# Shaping a minibinder against a DinB-like protein

The target is a DinB-like domain-containing protein from Actinomycetota, possibly just one domain of it.

Target sequence: MTKFAGADDLRAAEFVHTSLRGARFTGVDLSEAVIREADLCKVRMRAVDVRDSEIDAPWLFEAENYLLVNGVDVVPLVDAELNRRFPGRVERHADDPAGLRSAWSALERTWSATLERVQTMPTGTVDISIDGEWSFAQTLRHLIMATDTWLGRAILEKDQPYHPIGQPDSSYEDDGRSPFQTERPTYSDVLDVRAGRVAMMRDFLAAATADELAAPRKNPHAPEHEETVLSCLHTILEEEWEHHRYAVRDLDAIDVRTGVRTGARIAASERRRRPDDVR

Starting design: GSFFEELLEDLNSRPFASLKDDLAAMHKALHKFWDYIEKQAAKLEADSDDDDAEERREELEEDEENYEKFREEYRELRRIYYGDFFYKRR

Folding the sequences together gives this model.
């Protein structure tokens, strides 16, 4: 059993592809720690200070999960709040053609509004990376690739579905024949190709039938695993909503850094006044 | 050991409809396997003077190795799924 104590200085230590299952932390300072791609299931944190902390947990809303904060299961509260912030997000689980068309229409309106917002922001906004995350332009390029992967390769079974402008992630295996260009595209080109992929989804869903949704498909990343047309469409919808949420988070951060506030919020004196029912 | 083999048989008998569903099932199976391993380790520690303790220790080591292999498979598939969705890395 390895033990680290007060004489050990472990600031900025890295734990990579290893197991800390059953580890015990007592009297430690984990402030500013960064945890990525970790399994924190059944972790028990007691008497911890978590002020100004952030959790992004993509499995949180699937199956019968809970997350207790001071004894309160916050899973349904967080899900409800995300649906409130992002109208139409609740439709992402639609299982029939009409529901899927409605879900896609909500995404089209949502992205259209965000694209308009970006036009009001300073030149260069689309290329800014916050905390090492994809820029807004990179996000659109990734969604082009995601549509080509799940609609083009998986559903439509195209041999080479990828537009060169797409942005692969770190899980893409490059075997020396990458379809993706190395040159950074213009934002105008990104918008044009993205609009084409949005239209491709709209046209597919306009023609989709209930029987087609149940048709089996191979997973485009792990072909030994099965999909259906429907499960591929759900993956596209999830890609769209999650990357939209990340984009909005980062656009909000850019507004704070530049002092630009959408909607022209006035100074702190107006923040002290909240709407209430006092005459 | 035999627990792991039964776990895999149960997992492989499921009707799968997507990689997302497979990952959820694998995640649940991984935590079930670890709970079993922790229980066996605690029993062995409590009964370290048992006549069959060395055989049980060897079985525990095999289960721990199988757990790590299974965890690695899950982690790689999860990286494919979530790396495509949520995070980039350099």
């Amino acid at each position: 059993m390895t033990k680290f104590a007060g004489a050990d200085d472990l600031r900025a230590a890295e734990f990579v592809h290893t197991s800390l299952r059953g580890a015990r932390f007592t009297g430690v300072d984990l402030s500013e720690a960064v945890i990525r791609e970790a399994d924190l299931c059944k972790v028990r944190m007691r008497a911890v200070d978590v002020r100004d902390s952030e959790i992004d947990a993509p499995w949180l809303f699937e199956a019968e999960n809970y997350l207790l904060v001071n004894g309160v299961d916050v899973v349904p509260l967080v899900d409800a709040e995300l649906n409130r912030r992002f109208p139409g997000r609740v439709e992402r689980h639609a299982d029939d053609p009409a529901g899927l068309r409605s879900a896609w229409s909500a995404l089209e309106r949502t992205w259209s509004a965000t694209l308009e917002r970006v036009q009001t922001m300073p030149t260069g906004t689309v290329d800014i990376s916050i905390d090492g995350e994809w820029s807004f332009a990179q996000t659109l390029r990734h969604l082009i690739m995601a549509t080509d992967t799940w609609l083009g390769r998986a559903i439509l079974e195209k041999d080479q579905p990828y537009h060169p402008i797409g942005q692969p992630d770190s899980s893409y295996e490059d075997d020396g024949r990458s379809p993706f260009q190395t040159e950074r595209p213009t934002y105008s080109d990104v918008l044009d190709v993205r609009a084409g992929r949005v239209a491709m989804m709209r046209d597919f869903l306009a023609a989709a039938t209930a029987d087609e949704l149940a048709a089996p498909r191979k997973n485009p990343h792990a072909p030994e695993h099965e999909e259906t047309v429907l499960s591929c469409l759900h993956t596209i919808l999830e890609e769209e909503w999650e990357h939209h949420r990340y984009a909005v988070r980062d656009l909000d951060a850019i507004d704070v850094r530049t002092g630009v506030r959408t909607g022209a919020r006035i100074a702190a004196s107006e923040r002290r006044r909240r709407p209430d029912d006092v005459r | 050991g035999s627990f792991f083999e039964e776990l895999l048989e149960d997992l492989n008998s499921r009707p799968f409809a997507s990689l997302k569903d497979d990952l959820a099932a694998m995640h649940k199976a991984l935590h079930k396997f670890w709970d079993y391993i922790e229980k066996q380790a605690a029993k062995l520690e409590a009964d370290s003077d048992d006549d069959d303790a060395e055989e049980r220790r060897e079985e525990l080591e095999e289960d721990e190795e199988n757990y790590e292999k299974f965890r690695e498979e899950y982690r790689e598939l999860r990286r494919i799924y979530y790396g495509d969705f949520f995070y980039k890395r350099r």

All structures and binding changes described here are computational predictions that no measurement has confirmed.

The 90-residue binder meets the target mainly through its second and third helices. On helix 2, L19 rests against target N219 and H225, while D35 pairs with target K42. Near the end of helix 3, F85 and F86 lie against a target surface that includes T235, E239, E242 and Y246. Just beyond them, the tail residue K88 touches target W134. This design is our first lead.

Step 1. As a variant of the starting design, E68D is predicted to bind equally well. On helix 3, E68 only grazes target S19, whereas the shorter aspartate forms a salt bridge with target R21. The new pairing brings no evident advantage, and the lead is unchanged.

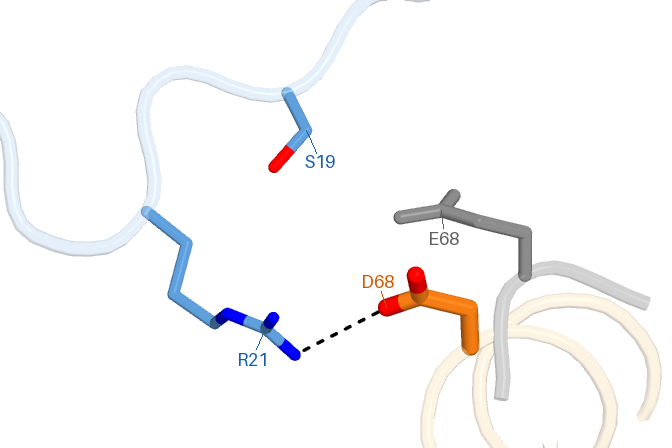
E68D near target S19 and R21, with the old side chain in gray, the new one in orange and target residues in blue. Throughout, dashed lines are the polar contacts of just the one model drawn; the text goes by what most predictions agree on, which may be fewer bonds.

Step 2. For P15T with K88R, the predicted verdict is favorable. Loop position 15 makes no lasting target contact before or after. Arginine at 88 keeps lysine's contact with target W134, adds a salt bridge to E133, hydrogen-bonds to T139 and H243, and lies against H243 and Y246. Its flat guanidinium group suits both aromatic neighbors and hydrogen-bond acceptors, so it probably drives the gain despite nearby target R249, though it is not tested alone. Both substitutions enter the current lead.

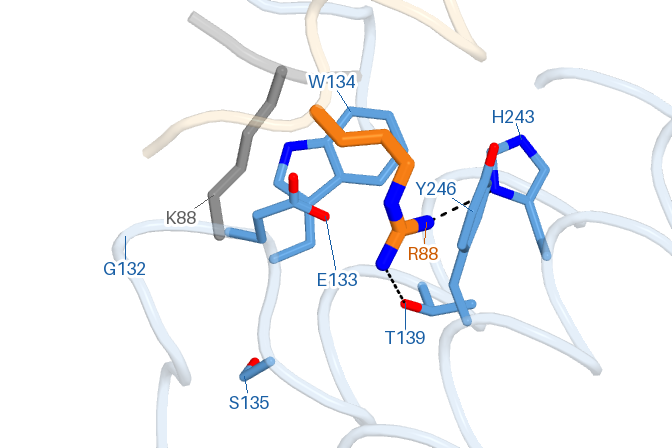
K88R among target E133, W134, T139, H243 and Y246.

Step 3. Applied to the current lead, Y81S with Y87P is expected to disfavor binding. Y81, on helix 3, packs against target W150 and T235 and hydrogen-bonds to T235, while the small serine holds no steady contact. In the tail, Y87 touches target E37 and S171 and makes backbone hydrogen bonds with S170. Proline, which has no backbone NH to donate, engages target R36, E133 and W134 instead. Either change could explain the loss, and neither is kept.

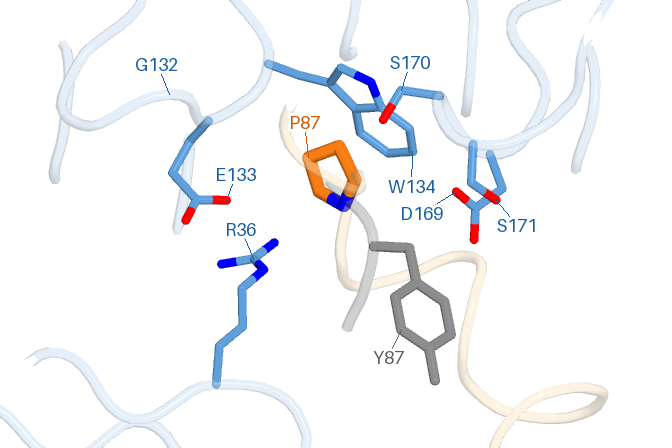
Y87P with target R36, E133, W134, S170 and S171.

Step 4. The variant carrying E68Q and R75Y is a weaker binder in the model. In the current lead, these helix 3 residues form salt bridges, E68 with target R21 and R75 with target D39. Glutamine loses steady contact, and tyrosine touches and hydrogen-bonds to D39 without offering a charge. Losing two complementary charges plausibly accounts for the result, and the lead stands.

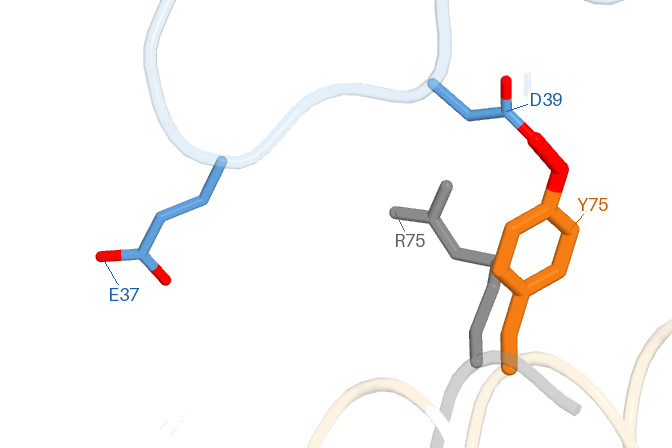
R75Y beside target E37 and D39.

Step 5. With S18D and R90Q, the computed verdict is unfavorable. Loop residue S18 only brushes the target, while aspartate presses on target S231 and brings a negative charge close to E227. At the binder's tip, glutamine keeps arginine's contacts with target S129 and G132 and adds hydrogen bonds to Q138 and the E133 backbone. Meanwhile, binder R71, R75 and R78 all lose salt bridges to target D39. Repulsion at 18 may outweigh the new bonds, but this step cannot separate the effects. The pair is dropped.

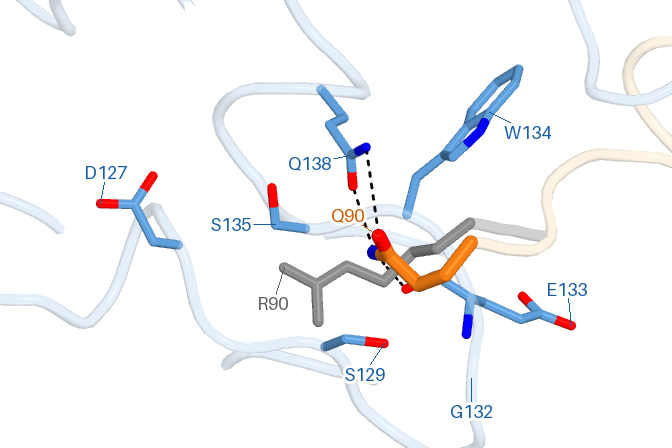
R90Q with target S129, G132, E133 and Q138.

Step 6. Introducing D22N and Y67L is predicted to favor binding. On helix 2, D22 hydrogen-bonds to target H225, and on helix 3, Y67 rests on target R21. Both replacements scarcely reach those partners, so their own contacts do not explain the gain. New salt bridges elsewhere, from binder E38 to target K42 and binder E64 to target R21, may contribute. Both substitutions are carried forward.

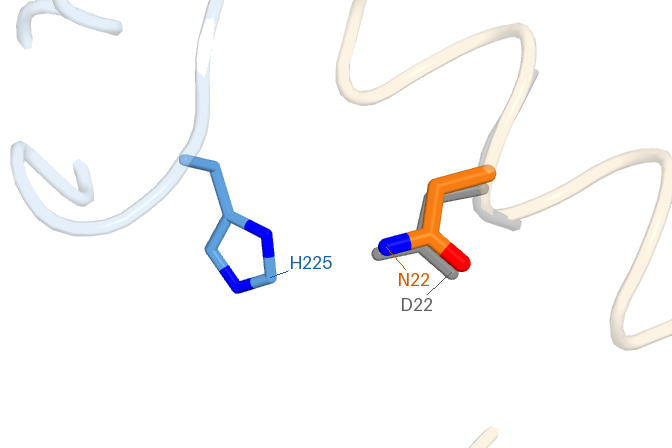
D22N next to target H225.

Step 7. R90Q alone makes the current lead a stronger predicted binder. Here the terminal arginine only skims the target. Glutamine settles against target S129, G132 and E133, hydrogen-bonding to S129, Q138 and the backbones of G132 and E133. A compact amide that can both donate and accept hydrogen bonds seems well suited to this polar spot. R90Q is kept, and suspicion for step 5 shifts toward S18D, although the lead has changed since then.

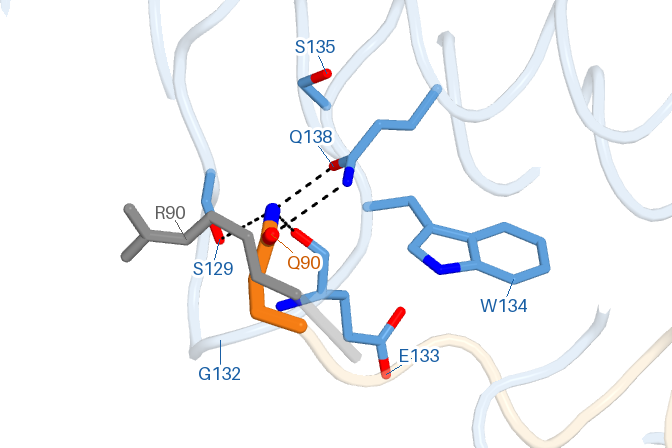
R90Q alongside target S129, G132, E133 and Q138.

Step 8. For S18D with Y81K, the modelled verdict is strongly unfavorable. Aspartate presses against target E227 and S231, which serine hardly touches. Lysine keeps a hydrogen bond to target T235 and gains a salt bridge to E227, but gives up tyrosine's packing on W150 and T235. Binder L19 also loses its backbone hydrogen bond to target E227. The new salt bridge appears too little to offset these changes, and the lead stays.

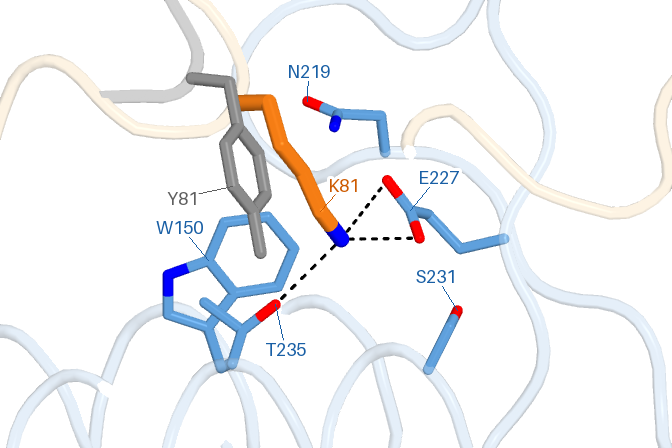
Y81K with target W150, E227, S231 and T235.

Step 9. Applied to the current lead, S18D with F85I disfavors binding in the prediction. Aspartate again sits close to the like charge of target E227. F85 spreads its ring across target E238, E239 and E242, whereas isoleucine only grazes H243. Both repulsion and lost packing are plausible causes, and neither substitution is retained.

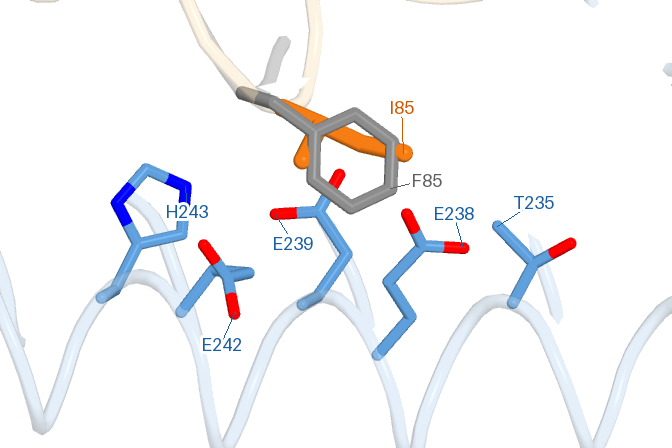
F85I near target E238, E239, E242 and H243.

Step 10. Combining Y81K and F85I gives a weaker predicted binder. Lysine again trades tyrosine's packing for a salt bridge with target E227, and binder L19 again loses its bond to that residue. This time isoleucine preserves phenylalanine's contacts with the target glutamates and adds a backbone hydrogen bond to H243. That makes position 81 the likelier problem, without clearing F85I. The lead is unchanged.

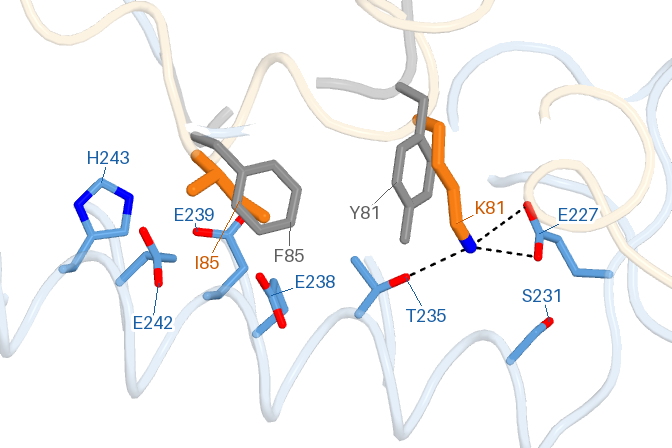
F85I and Y81K with target E227, T235, E238, E239, E242 and H243.

Step 11. For S18D with W34S, the predicted verdict is heavily unfavorable. Aspartate once more crowds target E227. On helix 2, W34 covers target C41 and K42, while serine barely reaches K42. Salt bridges from binder E38 to target K42 and binder R75 to target D39 also disappear. The large ring may help seat this side of the interface, though its role is not isolated. Both substitutions are discarded.

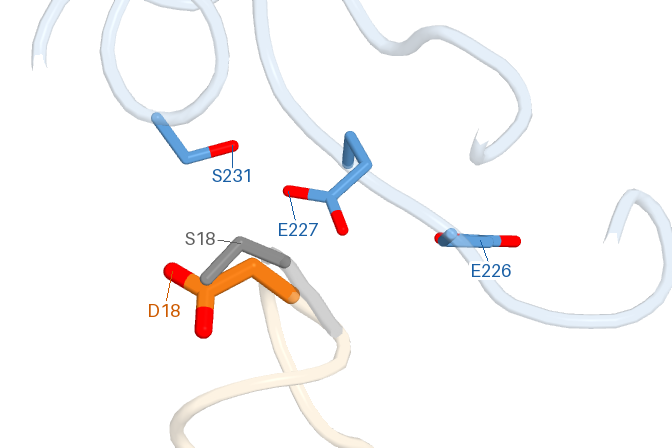
S18D beside target E226, E227 and S231.

Step 12. Introducing E68D and R75Y is computed to disfavor binding. Aspartate retains glutamate's salt bridge to target R21 but not its packing. Tyrosine again replaces the salt bridge to target D39 with a hydrogen bond and packing. Since E68D is neutral on the starting design, R75Y is the likelier cause. The lead holds.

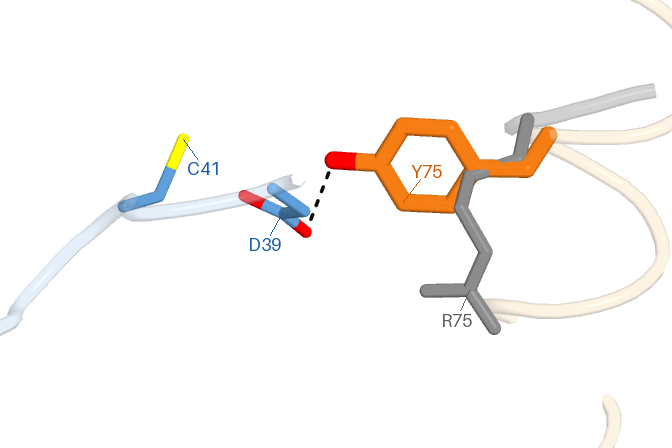
R75Y with target D39 and C41.

Step 13. As a variant of the current lead, Y81K with R88L is predicted to bind far more weakly. Lysine loses tyrosine's packing and keeps only a hydrogen bond to target T235. Leucine merely brushes target R36 and W134, giving up arginine's salt bridge to E133, its hydrogen bonds and its aromatic contacts. A nonpolar side chain seems a poor match here, though Y81K may share the blame. Neither is adopted.

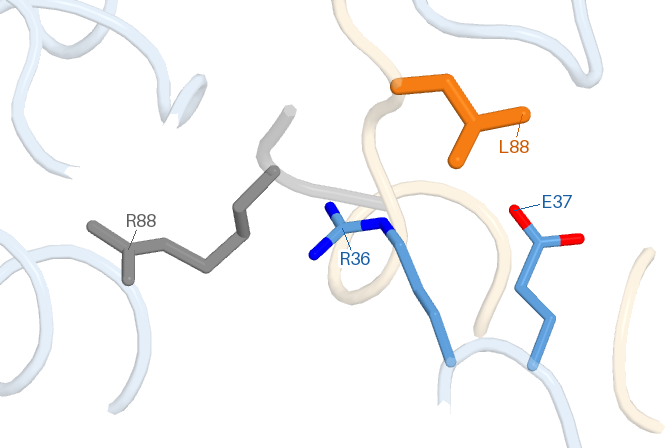
R88L near target R36 and E37, with the old binder laid onto the new pose.

Step 14. For L19A, the computed verdict is unfavorable. Alanine keeps the backbone hydrogen bond to target E227, but loses leucine's packing on N219 and H225 and its backbone pairing with E226. A methyl group is probably too small to hold this end of helix 2 in place, so leucine stays.

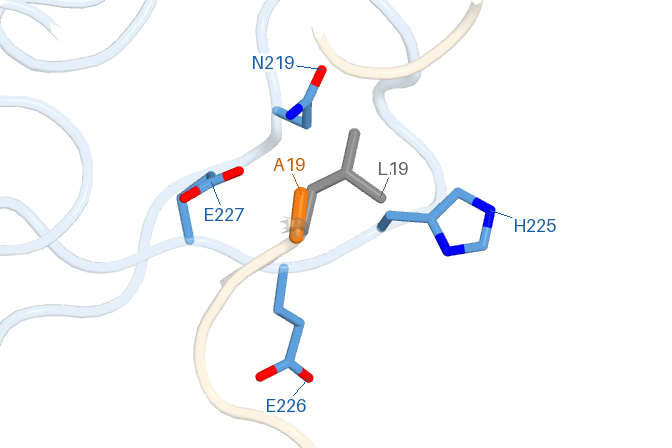
L19A with target N219, H225, E226 and E227.

The best design is the lead from step 7, carrying P15T, D22N, Y67L, K88R and R90Q. It is predicted to bind far better than the start, and its interface is modelled with confidence.

Final design: GSFFEELLEDLNSRTFASLKDNLAAMHKALHKFWDYIEKQAAKLEADSDDDDAEERREELEEDEENLEKFREEYRELRRIYYGDFFYRRQ

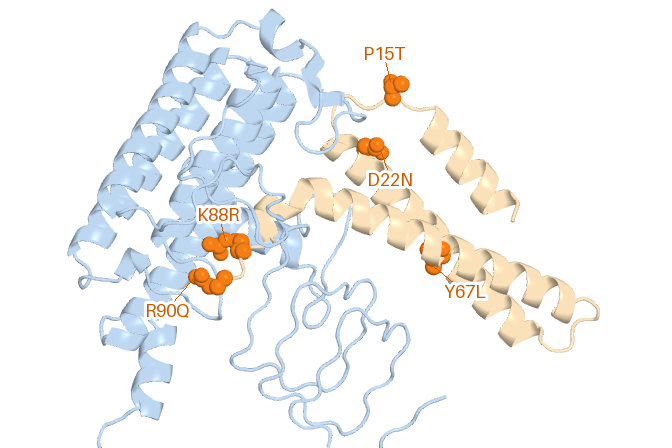
The final complex, with the target in pale blue, the binder in pale orange and side chains that differ from the start as orange spheres.

So what does this target want? The predictions favor a binder tail rich in hydrogen bonds, with arginine at 88 among target E133, W134, T139 and H243, and glutamine at 90 by target S129 and Q138. They also favor substantial packing side chains: leucine at 19 against target N219 and H225, tryptophan at 34 over C41 and K42, and tyrosine at 81 against W150 and T235. F85 and Y87 look worth keeping too. Complementary charges round out the interface, with R75 facing target D39 and acidic binder residues facing target R21 and K42.

The predictions argue against aspartate at 18 near target E227, tyrosine at 75, serine or lysine at 81, leucine at 88, and shrinking 19 or 34. The evidence is most direct for positions 19 and 90, each changed alone, while most other preferences are inferred from paired substitutions.